The site on this bacterial integron gene cassette protein posed a problem of mixed chemistry. Nonpolar proline, valine, leucine and cysteine side chains lay among positively charged arginines and lysines, largely on helices. A nanobody had to cover the nonpolar surface without stranding the charges away from water or a partner.

Target sequence: MKDLLFVYVDVDDTLVEKTDEGDRPKPAVVRHVCELHKQGALLYCWSTGGEDHARATAQKLGIEGCFAGFLHKPHIFIDDQSAAEWPGFLHVRPDELQTFEDYRREVEKRAE

Starting nanobody: EVQLVESGGGLVQAGGSLRLSCVASGIHSDLDMVAWYRQPPGNERDWVATILDDMIHFADSVKGRFTVSRDNAKNTLYLQMNSLEPEDTATYYCWDMDEFIWGQGTLVTVSS

Predicted starting complex, target first:
């Protein structure tokens, strides 16, 4: 059985950046989201601005269908480990995007 | 300098069809990440469709009635609009997400 990749994608300064003319898409990230979706990743979009903000942004970009869900980012995260300690956890910055195969390999490596 | 020019708008009876074009002029525009929007008279711009490479997403209000095709050799996107309704009356714009550029718009009027 293939392991499904779960990917959480931030909105502000990730999918878009705020300008005086409105939220400008960050094109590499927008494309990346849809490529990951096409390749079978399960994606969620989340924001400190909340679920409605995340959904509205994805709708405006026309990529709502690439996400399985929309969430408010947590203020509190209750877990016996930090995210950095989770097996297979990988934090990727918007300017350091990698391939789906690179993510899969790195996640598997970190899960060992 | 990159410019987008929409054309093909006009007056059409309800139930009719129109084909809009979005042509990019200038250096190296691929129209790989483009969206169609429309602005009904006196309203905000509404999302219609997003084209990301070979992936195409449509707003629910136009699914099944509108399609998109691309001619990469001519750097042109087409929006085929069928079964037009008076609610489709709007100025239609294409938007290049990579270049963050809007076209000037083409007016579509659907009479009952």
């Amino acid at each position: 059985m293939k392991d499904l990749l779960f990917v959480y994608v931030d909105v502000d300064d990730t999918l878009v950046e705020k300008t005086d003319e409105g939220d400008r898409p960050k094109p590499a990230v927008v494309r990346h989201v849809c490529e990951l979706h096409k390749q079978g990743a399960l994606l969620y979009c989340w924001s400190t601005g909340g679920e409605d903000h995340a959904r509205a942004t994805a709708q405006k970009l026309g990529i709502e269908g690439c996400f399985a869900g929309f969430l408010h980012k947590p203020h509190i995260f209750i877990d016996d480990q930090s995210a950095a300690e989770w097996p297979g956890f990988l934090h990727v910055r918007p300017d350091e995007l990698q391939t789906f195969e690179d993510y899969r390999r790195e996640v598997e490596k970190r899960a060992e | 300098e990159v410019q987008l020019v929409e054309s093909g708008g006009g007056l059409v009876q309800a139930g009719g069809s129109l084909r809009l074009s979005c042509v990019a002029s200038g250096i190296h525009s691929d129209l790989d990440m483009v969206a169609w929007y429309r602005q009904p008279p006196g309203n905000e711009r509404d999302w219609v469709a997003t084209i990301l490479d070979d992936m195409i997403h449509f707003a629910d209000s136009v699914k099944g009635r509108f399609t998109v095709s691309r001619d990469n050799a001519k750097n042109t996107l087409y929006l085929q609009m069928n079964s037009l309704e008076p609610e489709d009356t709007a100025t239609y714009y294409c938007w290049d997400m990579d270049e963050f550029i809007w076209g000037q718009g083409t007016l579509v009027t659907v009479s009952s």

Residues are numbered sequentially along each chain, not by an antibody convention. Every structure and binding outcome here was computed, with no affinity measurement behind it.

In the starting model, the binder's Met33, in the CDR1 loop, lay against target Pro27, Val30 and Arg31. CDR2 covered target Cys34 and Lys38, CDR3 reached target Arg24 and Pro25, and binder Asp53 and Asp98 formed salt bridges with target Arg31. Each variant was built on the best design so far, called the working design, and compared with it.

## Variant 1: positions 58 and 98

Phe58Tyr in CDR2 and Asp98Glu in CDR3 gave a better predicted binder, which became the working design. Neither aromatic residue at 58 touched the target steadily. Glu98 kept the salt bridge to target Arg31, and binder Met97 gained contact with target Val30. The longer acid may have reached the arginine more comfortably, but neither substitution was tested alone.

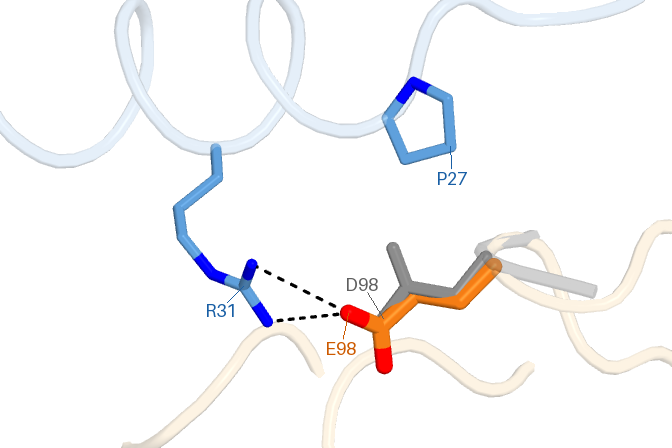
Asp98Glu near target Pro27 and Arg31, with the old side chain gray, the new one orange and target residues blue. Dashes in these pictures mark polar contacts in a single prediction; the text goes by what most predictions agree on, which may be fewer bonds.

## Variant 2: positions 32 and 33

With Asp32Gln and Met33Gln in CDR1, the design was predicted to bind far worse and was dropped. Asp32 had only grazed target Arg31, whereas Met33 had covered target Pro27, Val30 and Arg31. The variant could not be placed with confidence. A polar amide plausibly suited that largely nonpolar patch less than methionine, though the lost charge may also have mattered.

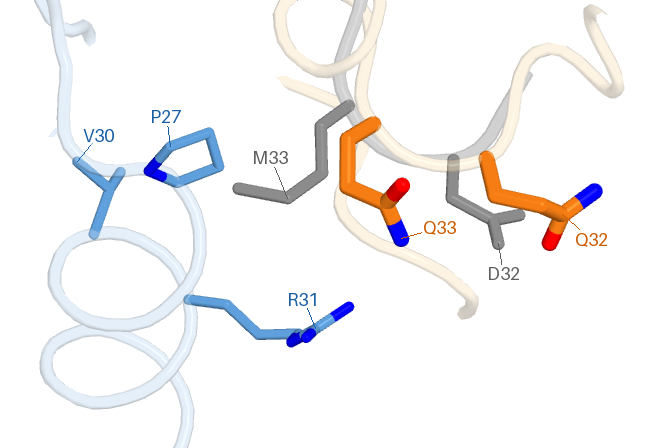
Met33Gln and Asp32Gln beside target Pro27, Val30 and Arg31.

## Variant 3: position 53

The predicted effect of Asp53Arg in CDR2 was negative, so aspartate stayed. It had paired with target Arg31, despite lying near the like-charged target Glu35. No reliable binding arrangement emerged with arginine. Reversing the charge probably turned attraction to Arg31 into repulsion, outweighing any benefit from Glu35.

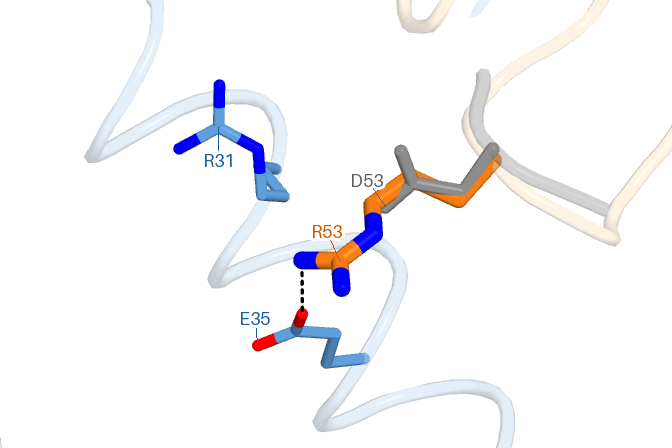
Asp53Arg with target Arg31 and Glu35.

## Variant 4: position 52

Leu52Val in CDR2 produced a far better predicted binder and was carried forward. Leucine had rested on target Val30 and Cys34; valine rested on Arg31 and Cys34. Binder Met55 also gained contact with target Glu35, and binder Glu98 with target Pro27. The shorter side chain may have let the surrounding loops settle closer to the helix.

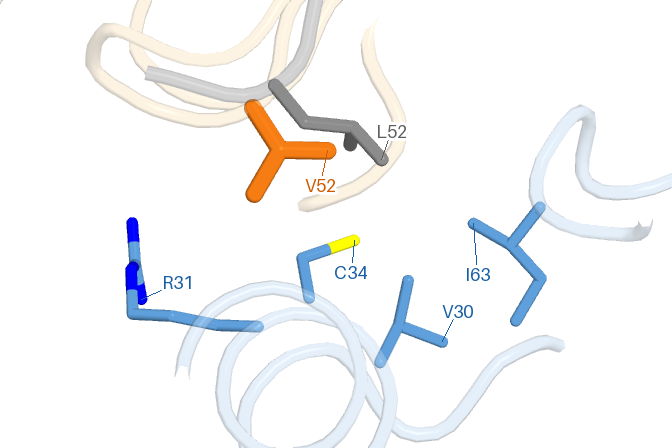
Leu52Val among target Val30, Arg31, Cys34 and Ile63.

## Variant 5: positions 50, 53 and 95

Thr50Asp and Asp53Gly in CDR2, with Trp95Tyr in CDR3, had a strongly negative predicted effect and were discarded. The nanobody adopted a different pose. Thr50 had brushed target Leu61 and Gly62, but Asp50 paired with target Arg31, which Gly53 no longer held. Tyr95 hydrogen-bonded to the target's Lys60 backbone, whereas tryptophan had lain on Pro25. The new polar contacts apparently did not compensate for the arrangement they replaced.

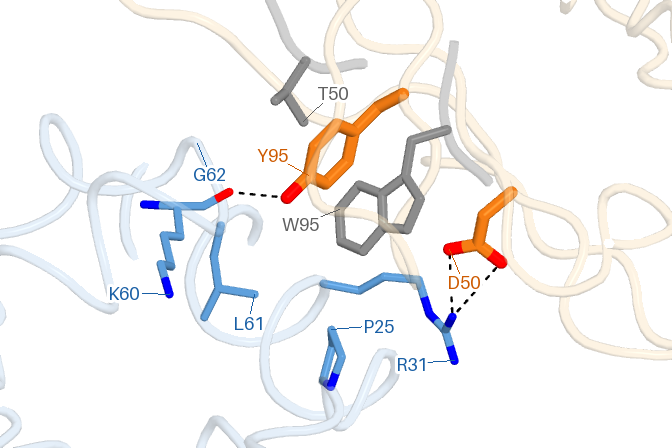
Trp95Tyr and Thr50Asp with target Pro25, Arg31, Lys60, Leu61 and Gly62.

## Variant 6: positions 33, 53 and 100

Combining Met33Ile, Asp53Thr and Phe100Tyr, one in each CDR, made a poorer predicted binder, which was set aside. Ile33 retained target Pro27 and Arg31 but lost Val30. Thr53 touched target Arg31 without a salt bridge, although binder Asp32 gained one. Tyr100 covered target Arg24 and Pro25 as phenylalanine had. Reduced nonpolar coverage at 33 was one possible cause, but was not isolated.

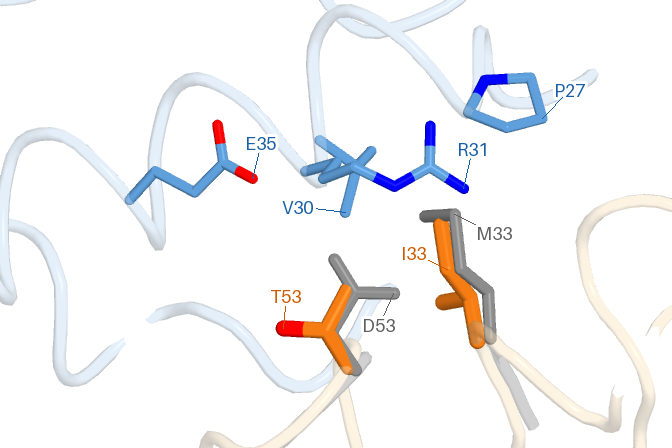
Met33Ile and Asp53Thr near target Pro27, Val30, Arg31 and Glu35.

## Variant 7: positions 54 and 100

Asp54Ala in CDR2 and Phe100Leu in CDR3 were together predicted to bind far worse, and neither was kept. Alanine gave up a salt bridge to target Lys38, while leucine still met target Arg24 and Pro25. Binder Tyr37 and Thr50 gained hydrogen bonds to the target's Gly62 backbone, but binder Asp53 and Glu98 lost packing against target Arg31 and Pro27, respectively. Leucine may have been a poor replacement for a flat ring, though these mixed changes left the cause uncertain.

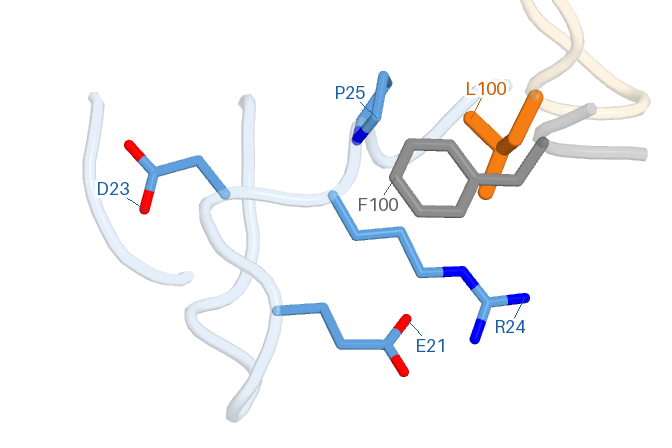
Phe100Leu beside target Glu21, Asp23, Arg24 and Pro25.

## Variant 8: positions 52, 55 and 57

A poorer predicted binder resulted from Val52Ile, Met55Asp and His57Asp, all in CDR2, so the working design stood. Ile52 kept target Cys34 but lost Arg31. Asp55 traded methionine's packing on target Cys34, Glu35 and Lys38 for a salt bridge to Lys38, while binder Asp54 lost its own. Position 57 remained marginal. The added acid thus seemed merely to take over an existing partner.

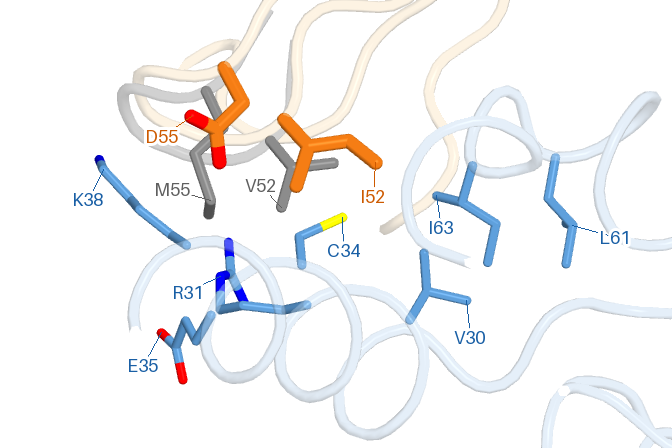
Val52Ile and Met55Asp with target Val30, Arg31, Cys34, Glu35, Lys38, Leu61 and Ile63.

## Variant 9: position 30

Asp30Asn in CDR1 left predicted binding essentially unchanged and was not adopted. Neither side chain contacted the target steadily, so this charge probably lay too far away to matter.

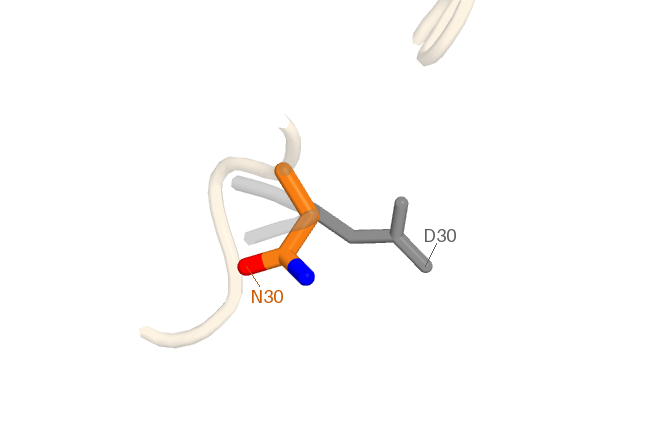
Asp30Asn, with no target residue close enough to draw.

## Variant 10: positions 54, 55 and 57

The predicted effect of Asp54Gly, Met55Gly and His57Gly in CDR2 was positive, making this the new working design. Position 54 lost its salt bridge to target Lys38, position 55 lost its helix packing, and position 57 still made only glancing contact.

The pose shifted, however. Binder Asp32 paired with target Arg31, and framework Trp47 moved from target Gly62 onto Gln59 and Lys60. Framework Tyr37 lost its hydrogen bond to the target's Lys60 backbone, and binder Val52 left target Arg31. In this pose, binder Thr50 bonded to that backbone and binder Asp53 paired with target Lys38. Glycine's small size and backbone freedom may have allowed the rearrangement, although no single substitution could be credited.

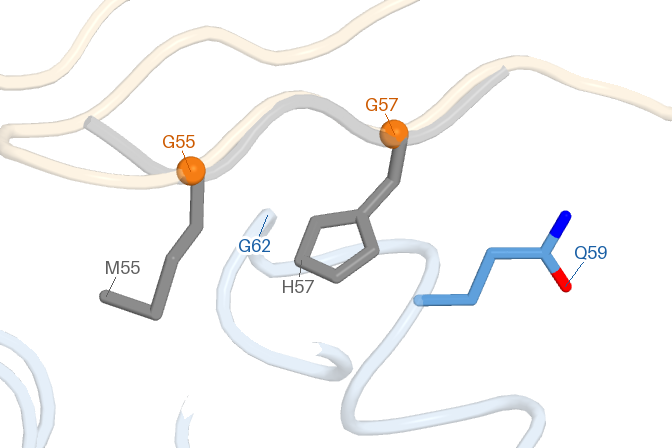
Met55Gly and His57Gly near target Gln59 and Gly62, with the old binder laid onto the new pose.

## Variant 11: positions 50 and 100

Thr50Glu in CDR2 with Phe100His in CDR3 yielded a much poorer predicted binder and was abandoned. Besides its backbone hydrogen bond, Thr50 had fitted against target Leu61 and Gly62, while Phe100 had lain on target Arg24. The variant had no dependable pose. A long acid would probably sit badly near backbone carbonyls, and histidine offered a smaller, more polar ring.

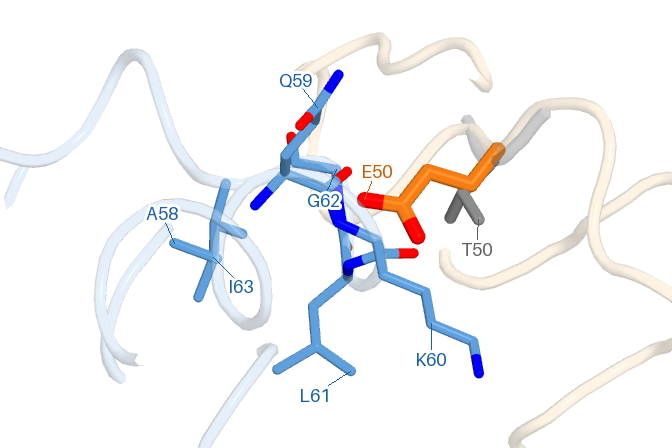
Thr50Glu beside target Ala58 through Ile63, with the variant laid onto the earlier design's pose.

## Variant 12: position 28

His28Gly in CDR1 had a neutral predicted effect, and histidine was retained. Neither residue made a steady target contact, consistent with a position outside the interface.

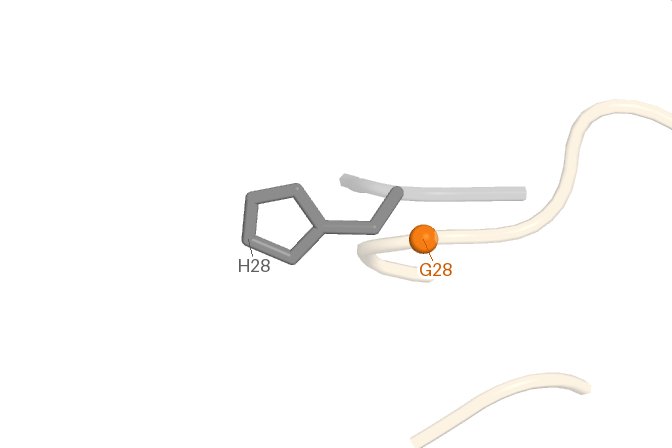
His28Gly, with no target residue near enough to be shown.

## Variant 13: positions 50, 53 and 56

The design carrying Thr50Asn, Asp53Glu and Ile56Val in CDR2 was predicted to bind far worse and went no further. Previously, Thr50 had held the target's Lys60 backbone, Asp53 had paired with target Lys38, and Ile56 had skimmed target Gly62. No trustworthy pose remained for comparison. Asparagine can form hydrogen bonds, but may not have reproduced threonine's compact fit.

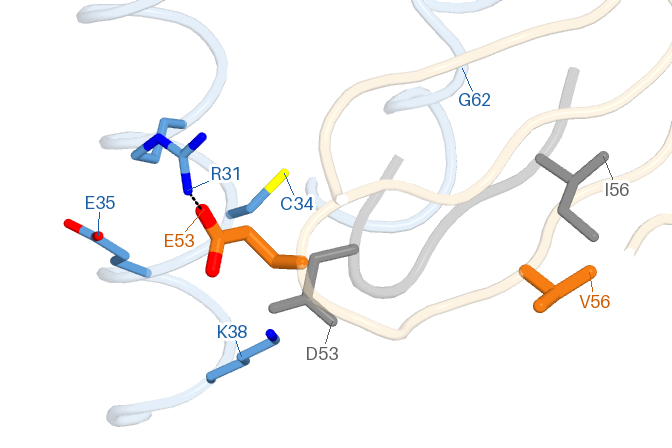
Asp53Glu and Ile56Val with target Arg31, Cys34, Glu35, Lys38 and Gly62.

## Variant 14: positions 58 and 100

Tyr58Asn in CDR2 and Phe100Tyr in CDR3 had a large negative predicted effect and were rejected. Tyr58 had by now formed a backbone hydrogen bond with target Gln59, whereas Asn58 made no steady contact. Tyr100 kept target Arg24 and added Pro25, but binder Val52 lost target Gly62 and binder Asp53 lost its bridge to target Lys38. The aromatic residue at 58 may have helped position CDR2, though the other substitution could also have contributed.

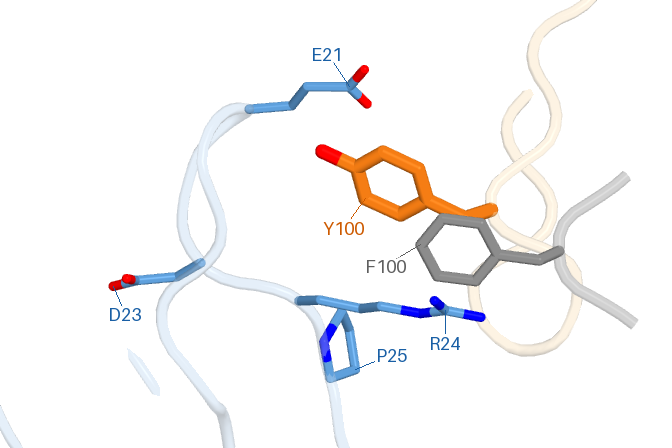
Phe100Tyr near target Glu21, Asp23, Arg24 and Pro25.

## Variant 15: positions 33, 50 and 55

Met33Trp in CDR1, with Thr50Tyr and Gly55Gln in CDR2, made a far poorer predicted binder, leaving the working design in place. Met33 had fitted against target Pro27, Val30 and Arg31, Thr50 against target Lys60 to Gly62, and Gly55 lightly against Gly62. Modelling found no convincing placement for the variant. All three side chains grew, so crowding was a plausible explanation.

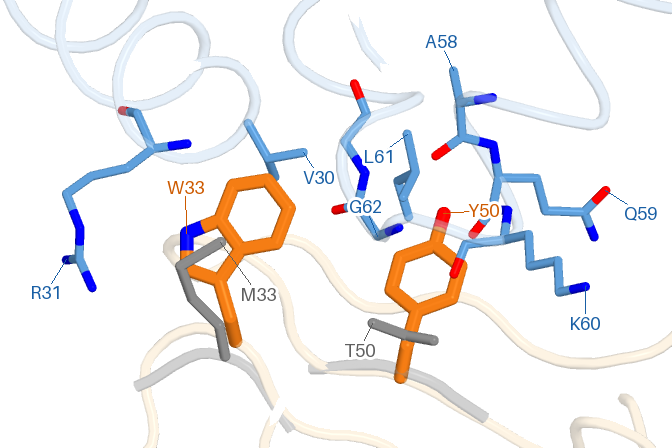
Met33Trp and Thr50Tyr with target Val30, Arg31 and Ala58 through Ile63, the variant laid onto the earlier design's pose.

## Variant 16: positions 34, 53 and 56

With Val34Ala in CDR1 and Asp53Glu and Ile56Thr in CDR2, the nanobody was predicted to bind better, and all three were kept. Binder position 34 still made no steady contact, Glu53 preserved the bridge to target Lys38, and Thr56 skimmed target Gly62 as isoleucine had. The contacts did not explain the gain. Because Asp53Glu also appeared in variant 13, suspicion for that result shifted toward Thr50Asn or Ile56Val.

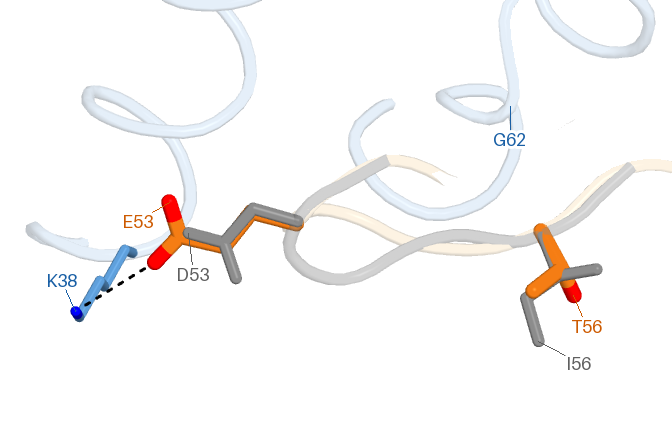
Asp53Glu and Ile56Thr beside target Lys38 and Gly62.

## The resulting design

Variant 16 was the best overall, a far better predicted binder than the start, with a confidently modelled interface. It carried Val34Ala, Leu52Val, Asp53Glu, Asp54Gly, Met55Gly, Ile56Thr, His57Gly, Phe58Tyr and Asp98Glu.

Final nanobody: EVQLVESGGGLVQAGGSLRLSCVASGIHSDLDMAAWYRQPPGNERDWVATIVEGGTGYADSVKGRFTVSRDNAKNTLYLQMNSLEPEDTATYYCWDMEEFIWGQGTLVTVSS

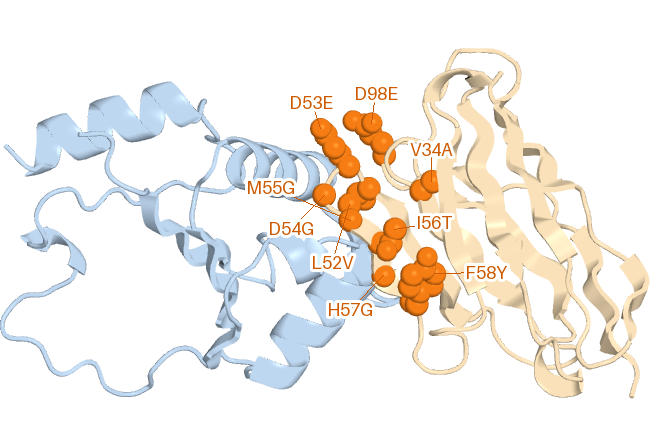
The final complex, with the target pale blue, the binder pale orange and side chains differing from the start as orange spheres.

## What the predictions favored

The predictions favored acids facing the target's positive charges: binder Asp32 and Glu98 at target Arg31, and binder position 53 at target Lys38. Nonpolar coverage came from flexible Met33 on target Pro27 and Val30, and compact Val52 on target Cys34, the only substitution to improve predicted binding when tested alone. In CDR3, Trp95, Met97 and Phe100 supplied broad nonpolar surfaces over target Arg24, Pro25, Pro27 and Leu61.

Target Gln59 to Gly62 was best served by binder Trp47, Tyr58 and the small, hydrogen-bonding Thr50, with glycines at 54, 55 and 57 apparently leaving room for that pose. Binder positions 28 and 30 mattered little in the substitutions tried.

The predictions argued against a positive charge at binder position 53. They also disfavored every variant that replaced Met33, Thr50 or Phe100, although those substitutions always came with others. Adding an acid was no assurance of a predicted gain when it only took over another residue's salt bridge.